Researcher: What are the two chains? Give me the target first.

Modeller: The target is DNA polymerase III subunit chi from Sphingomonadaceae, a part of the bacterial replication machinery: MARVDFYHLTRDPAPLVLARLAERVLTSGDRLLVVSGERAISETVDAALWAAIPESFLAHMPAGSPLAEQVHEPVILADNLELVGPSAPSIVALADGQWRDEALGFARTLFLFDGSRIDEARAAWRSLSKREGISCHYWKQDDAGRWKEGP

The binder is a 94-residue helical minibinder, and this is the first parent: SKKKIKEIEKTLKEIRKVLSREDLASKKSEKELKKNSARLLDLAVELGLPKFAEQLLKVMGAIHKFFRYGERDVEKLKKLFKELEKVFKKVISQ

Researcher: Where does the binder sit, and how solid is the evidence?

Modeller: Everything here, structures and binding effects alike, is predicted in silico; nothing is measured. Helices 2 and 3 of the binder cover a target patch with a greasy part (Pro13, Pro15, Leu16, Ala47, Trp50, Ala51) and an acidic part (Glu43, Asp46, Glu55). In the model, the binder's Leu41, Val45 and Leu57 meet Leu16, while Met60, Ile63 and His64 lie over Ala47 and Trp50. Binder Lys34 hydrogen-bonds to the backbone of Trp50, Lys65 and Arg68 form salt bridges with Glu43 and Glu55, and Tyr69 hydrogen-bonds to Asp46.

Researcher: Start at the end of helix 3. What does the mutant with R68N and Y69R do?

Modeller: A large predicted loss, so the parent stays. Arg68 pairs with the target's Glu55 and Tyr69 bonds to Asp46; in the mutant the model settles on no reliable pose. Asparagine has no charge to offer Glu55, which may contribute, but the two mutations come together and can't be separated.

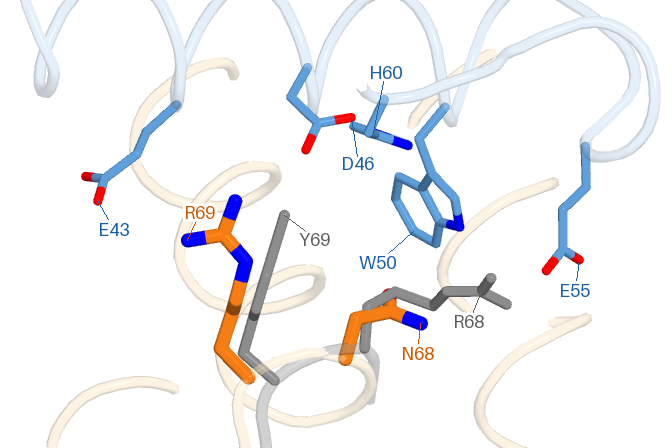
R68N and Y69R laid onto the parent's pose, with old side chains gray, new ones orange and target residues blue, including Asp46, Trp50 and Glu55. Only one of the repeated predictions is pictured each time, with dashes for its possible hydrogen bonds; the text follows the consensus of the predictions, so the two can differ.

Researcher: And E30Y with R68Y? Residue 30 is on helix 2.

Modeller: Predicted affinity falls sharply, and neither mutation is kept. In the parent, Glu30 only grazes the target's Trp50, while Arg68 holds its salt bridge to Glu55. The mutant's pose is too uncertain to read. Tyrosine is neutral, so losing the charge pair is again a plausible part of the cause.

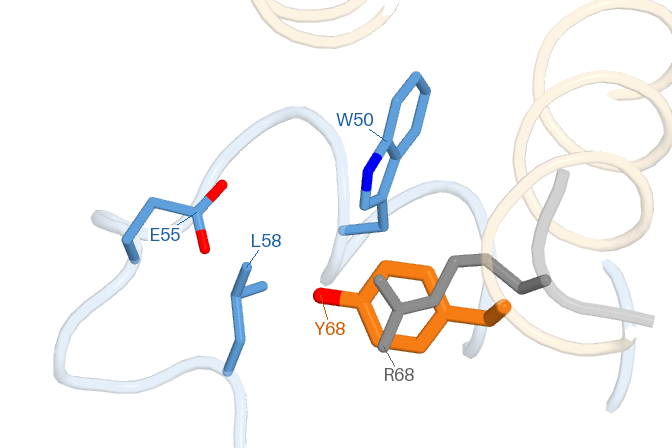
R68Y beside the target's Trp50, Glu55 and Leu58.

Researcher: What about R68L with Y69F, two greasier side chains?

Modeller: This one is predicted to be very harmful, and the parent is unchanged. Leucine can't pair with Glu55, and phenylalanine lacks the hydroxyl that lets tyrosine hydrogen-bond to Asp46. That fits the loss, though with no dependable pose it remains an inference.

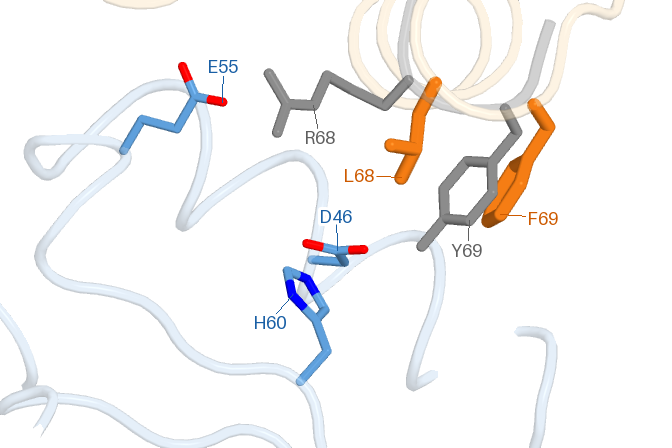
R68L and Y69F laid onto the parent's pose, near the target's Asp46, Glu55 and His60.

Researcher: Now the middle of helix 3: M60I with I63L.

Modeller: The mutant is expected to be a much stronger binder, and it becomes the parent with both mutations. Met60 touches only the target's Ala47; Ile60 reaches Ala47, Trp50 and Ala51. Leu63 stays on Trp50, where Phe67 and Arg68 now pack too, and Leu57 gains Thr44. The cost is His64's hydrogen bond to Asp46 and Lys65's salt bridge to Glu43. The wider greasy contact probably outweighs those polar losses.

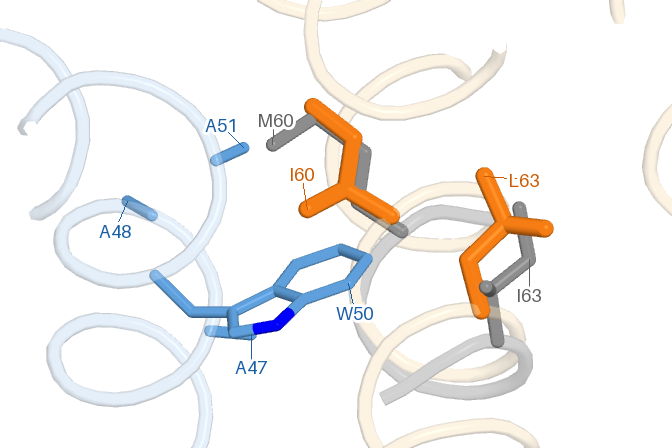
M60I and I63L over the target's Ala47, Ala48, Trp50 and Ala51.

Researcher: Does it matter if residue 60 goes back? Take I60M with S37E, on helix 2.

Modeller: It seems to: a large predicted loss, and the parent keeps Ile60 and Ser37. Ile60 covers Ala47, Trp50 and Ala51, whereas Ser37 barely meets Ala51. The pose is lost, so the contacts can't say which mutation hurts. Glutamate does bring a negative charge to a patch that already holds several acids.

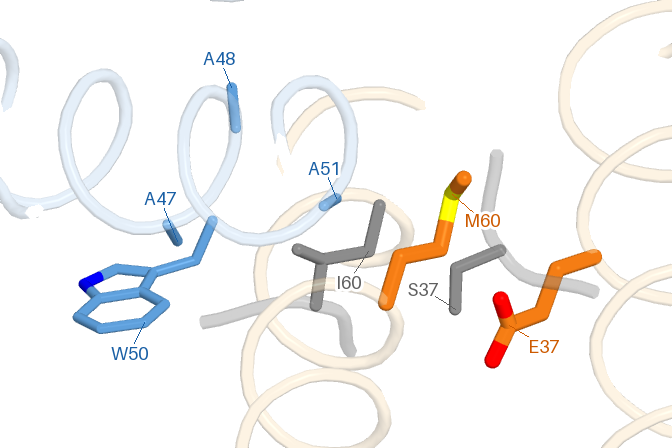
I60M near the target's Ala47, Ala48, Trp50 and Ala51, in the mutant that also carries S37E.

Researcher: Then K34R on helix 2, with L57V on helix 3?

Modeller: Predicted affinity drops a long way, and the parent stands. Arg34 keeps the bond to Trp50's backbone and adds one to Ile53's. Val57 holds Thr44 and picks up Leu16 but gives up Pro13, and Val45 comes off Leu16. Valine is smaller than leucine, so it may fill this greasy site less well.

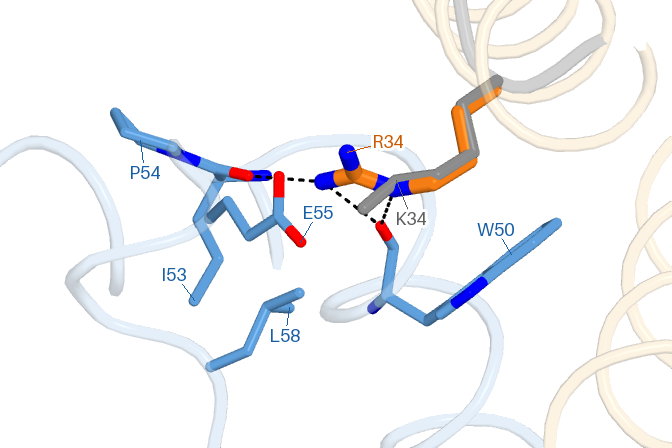
K34R near the target's Trp50, Ile53, Pro54, Glu55 and Leu58.

Researcher: What of E30G and A38L, both on helix 2?

Modeller: The mutant is expected to be a far weaker binder and is dropped. Glu30 sits close to the target's Glu55, like charge near like, yet removing it brings no benefit here; Gly30 makes no lasting contact. Leu38 packs on Ala52 and Lys34 gains Ala51, but Arg68 leaves Trp50. Those contacts don't account for so large a loss.

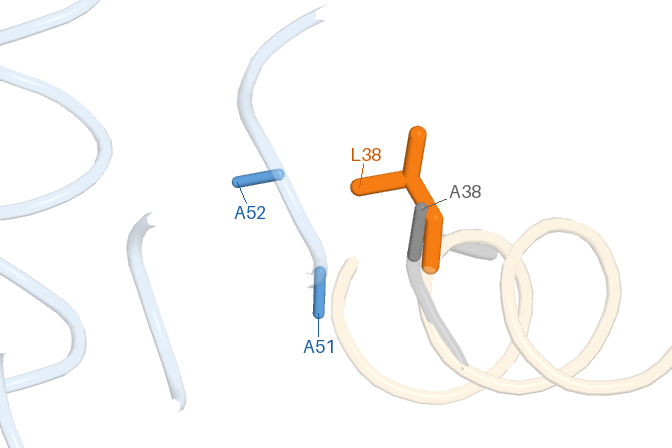
A38L facing the target's Ala51 and Ala52.

Researcher: Try L57R with R68F.

Modeller: Another large predicted loss, with nothing carried forward. Leu57 sits on the target's Pro13 and Thr44, and Arg68 both packs on Trp50 and pairs with Glu55. No trustworthy pose comes back. A charged side chain in a largely greasy spot, plus a lost charge at 68, would fit that result.

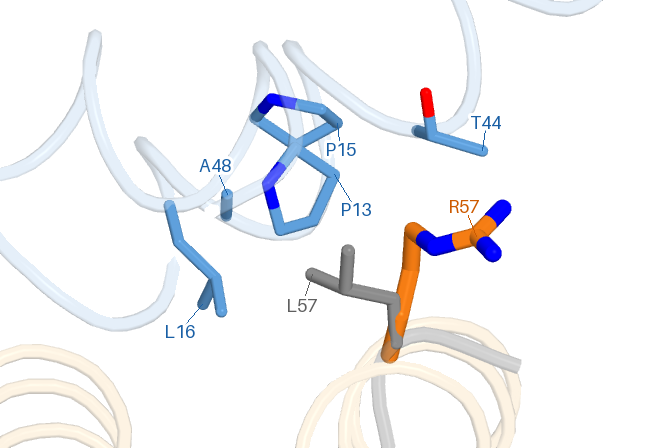
L57R among the target's Pro13, Pro15, Leu16, Thr44 and Ala48.

Researcher: A gentler pair, perhaps: A38L and L57I?

Modeller: Gentle on paper, but predicted to be strongly harmful, so the parent remains. Leu38 still only skims Ala51 and Ala52. Ile57 keeps Pro13 but loses Thr44, while Val45 comes away from Arg20 and Ile60 from Ala51. Isoleucine is as greasy as leucine but branched differently, so shape may matter at 57.

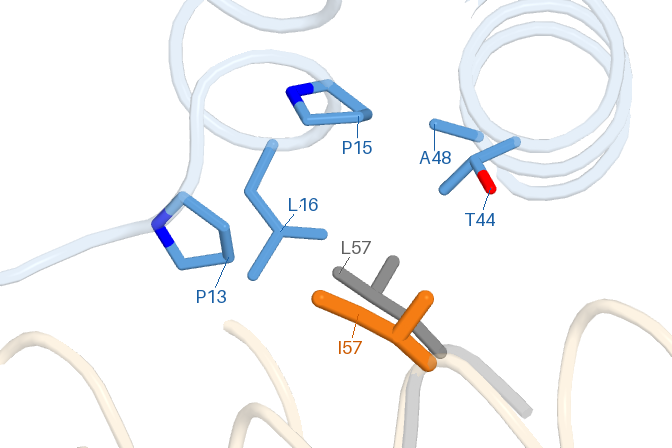
L57I among the target's Pro13, Pro15, Leu16, Thr44 and Ala48.

Researcher: F67G and Y69F, back on helix 3?

Modeller: Predicted affinity falls heavily, and both mutations are discarded. Phe67 packs on the target's Trp50, while in this parent Tyr69 makes only slight contact with Asp46. The mutant gives no pose to rely on. Glycine has no side chain to place against Trp50, which probably hurts, but Y69F can't be cleared.

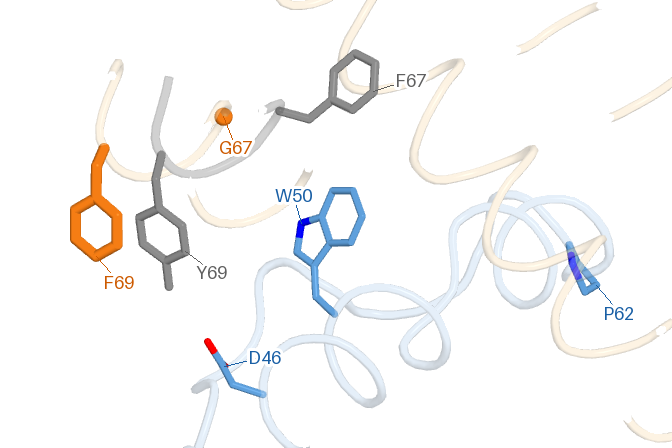
F67G and Y69F near the target's Asp46, Trp50 and Pro62.

Researcher: What if K34R is paired with L41W instead?

Modeller: The prediction is again much worse, and the parent holds. Arg34 makes the same backbone bonds to Trp50 and Ile53 as before. Trp41 spreads from Leu16 onto Ala19 and Ala52, but Val45 loses both Leu16 and Arg20. Tryptophan's bulk may be displacing its neighbour.

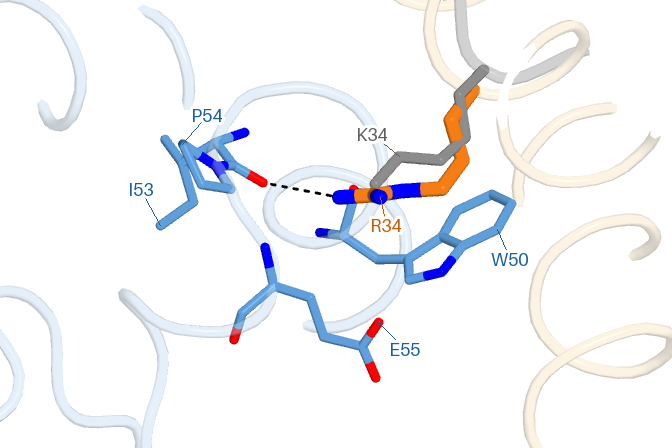
K34R near the target's Trp50, Ile53, Pro54 and Glu55.

Researcher: And K34W with A53I, at the start of helix 3?

Modeller: A large loss is predicted; the parent keeps Lys34 and Ala53. Lys34 hydrogen-bonds to Trp50's backbone and packs on its ring, and Ala53 rests on Pro13. In the mutant the interface can't be placed with confidence. Tryptophan lacks lysine's positive charge, which may count beside Glu55.

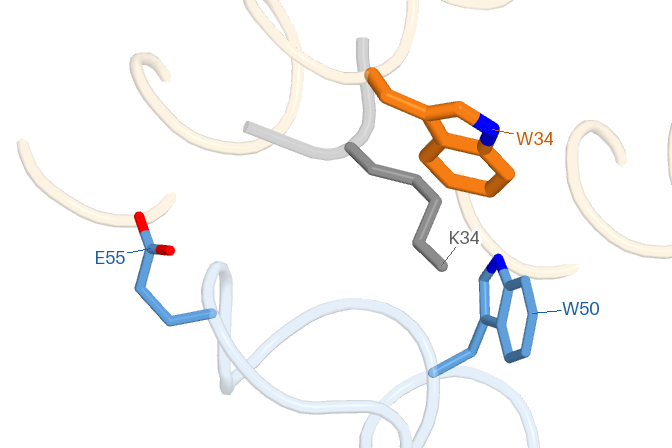
K34W beside the target's Trp50 and Glu55.

Researcher: V45H and I60K put polar groups on both helices. What happens?

Modeller: They are predicted to be very harmful together, and neither is kept. Val45 packs on the target's Leu16 and Arg20, and its backbone bonds to Arg11; Ile60 covers Ala47, Trp50 and Ala51. The mutant yields no firm pose. Swapping two greasy side chains for polar ones is a likely reason.

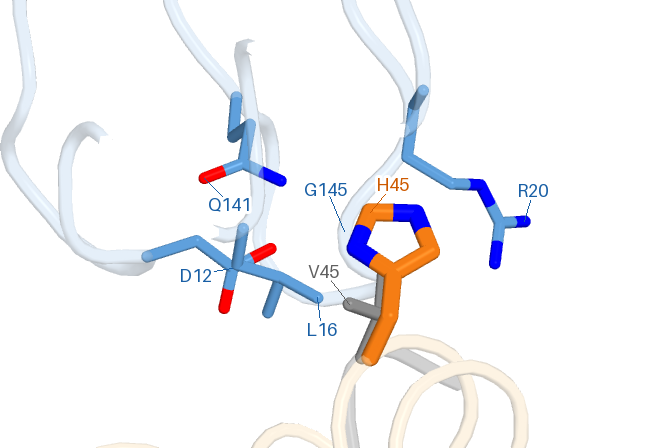
V45H near the target's Asp12, Leu16, Arg20, Gln141 and Gly145.

Researcher: How about L57Q with Y69H?

Modeller: Expected to be a far weaker binder, so the parent stays put. Gln57 touches Pro13, Pro15 and Leu16 but not Thr44, His69 finds no stable partner, and Val45's backbone bond to Arg11 disappears. More neighbours at 57 doesn't mean better binding; glutamine's polar end may suit the greasy surroundings poorly.

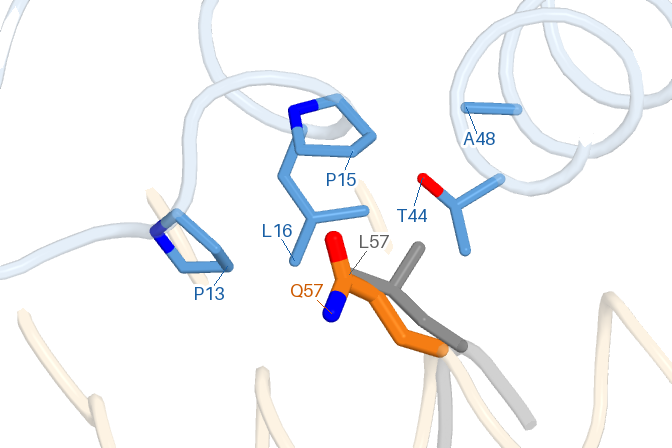
L57Q among the target's Pro13, Pro15, Leu16, Thr44 and Ala48.

Researcher: Next, A44S on helix 2 and G61L on helix 3.

Modeller: A clear predicted gain, and the mutant becomes the new parent with both mutations. Ser44 just brushes Arg11 and Leu16. Gly61 hardly meets Ala47, whereas Leu61 packs on Ala47 and Glu43. Elsewhere, Glu30 bonds to Trp50, Lys34 pairs with Glu55, and Lys65 pairs with Glu43 again. Leu61 makes the larger new contact of the two, but no mutant tests it alone.

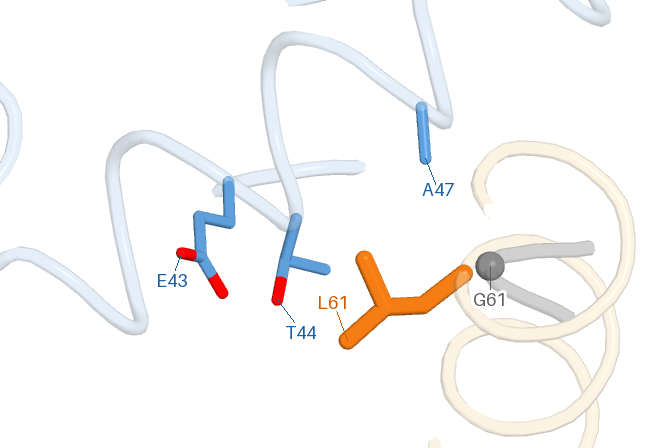
G61L near the target's Glu43, Thr44 and Ala47.

Researcher: Then A38I and L41I, both on helix 2?

Modeller: A predicted loss, plain but not among the largest, and the parent is retained. Ile38 packs more fully on the target's Ala51 and Ala52, and Ile41 stays on Leu16. Val45, however, loses Leu16. That lost contact is the only visible cost, and it may not be the whole story.

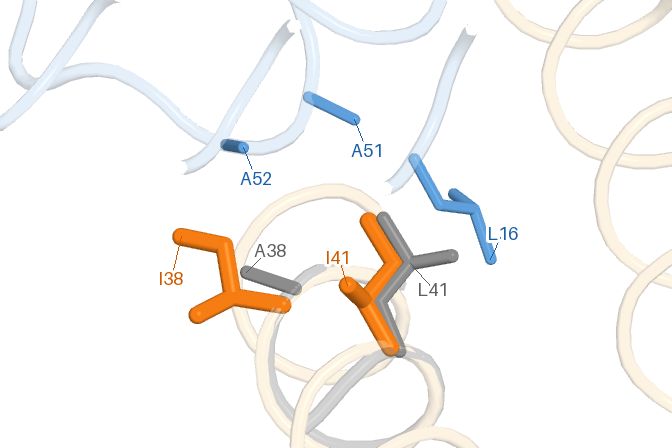
A38I and L41I near the target's Leu16, Ala51 and Ala52.

Researcher: What do K34M and R68I do, taking away two positive charges?

Modeller: Predicted affinity falls, clearly though not drastically, and both charges stay in the parent. Met34 and Ile68 still pack on Trp50. Gone are Lys34's bond to Trp50's backbone, its salt bridge to Glu55, and Glu30's bond to Trp50. Greasy contact alone apparently doesn't replace the charge.

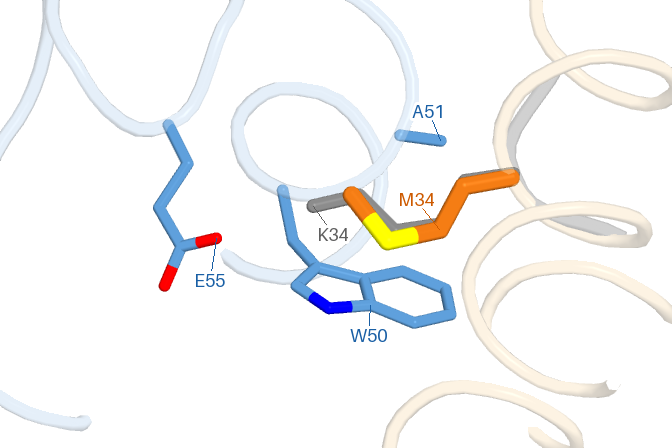
K34M beside the target's Trp50, Ala51 and Glu55.

Researcher: And G48Q, in the loop between the helices, with L57W?

Modeller: Predicted to be far worse, so neither enters the parent. Gln48 gains Arg11 and a bond to Asp143's backbone, and Val45 gains Asp12. Trp57 takes in Pro15, Leu16, Thr44 and Ala48 but gives up Pro13. Ala53 also leaves Pro13, Ile60 leaves Ala51, and Lys34 loses its salt bridge to Glu55. Tryptophan may simply be too big for the site.

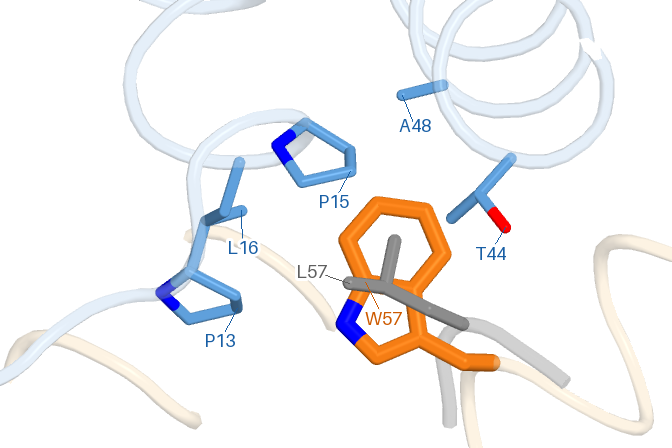
L57W among the target's Pro13, Pro15, Leu16, Thr44 and Ala48.

Researcher: So which design comes out on top?

Modeller: The parent carrying M60I, I63L, A44S and G61L, which is predicted to bind far more strongly than the starting design: SKKKIKEIEKTLKEIRKVLSREDLASKKSEKELKKNSARLLDLSVELGLPKFAEQLLKVILALHKFFRYGERDVEKLKKLFKELEKVFKKVISQ

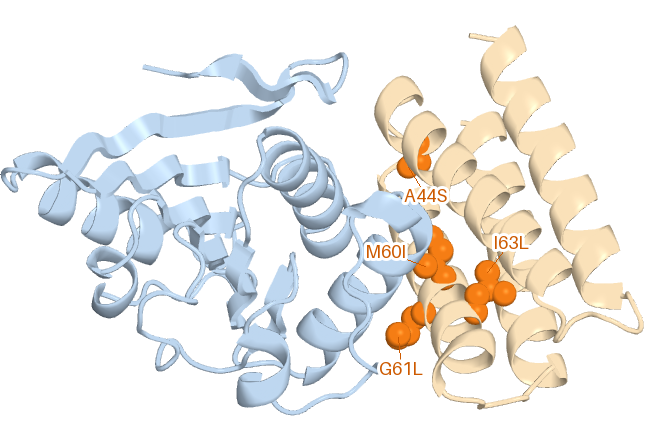
The whole final complex, target pale blue and binder pale orange, with the side chains that differ from the start as orange spheres.

Researcher: What does this target want from a binder?

Modeller: The predictions favor a greasy core on helix 3. Ile60 and Leu63 cover Trp50 and its alanine neighbours, Leu61 adds Ala47, and Phe67 packs on Trp50. Leu57 belongs against Pro13, Pro15 and Thr44: valine, isoleucine, glutamine, arginine and tryptophan all do worse there, though always beside a second mutation.

Researcher: And around that core?

Modeller: Positive charge facing the acids. Lys34 serves Glu55 and Trp50's backbone, and arginine, tryptophan and methionine all lose in its place. Lys65 pairs with Glu43. Arg68 is best left alone, since every neutral replacement tried loses. Tyr69 near Asp46 also looks worth keeping. On helix 2, Leu41 and Val45 suit Leu16, and Ala38 does better small.

Researcher: What should a designer avoid?

Modeller: Polar or charged side chains in the greasy core, oversized ones at 41 and 57, and the loss of positive charge at 34 and 68. Counting contacts can mislead too, since several losing mutants gain some. Every mutant here changes two residues at once, so these remain predicted tendencies rather than proven rules for single positions.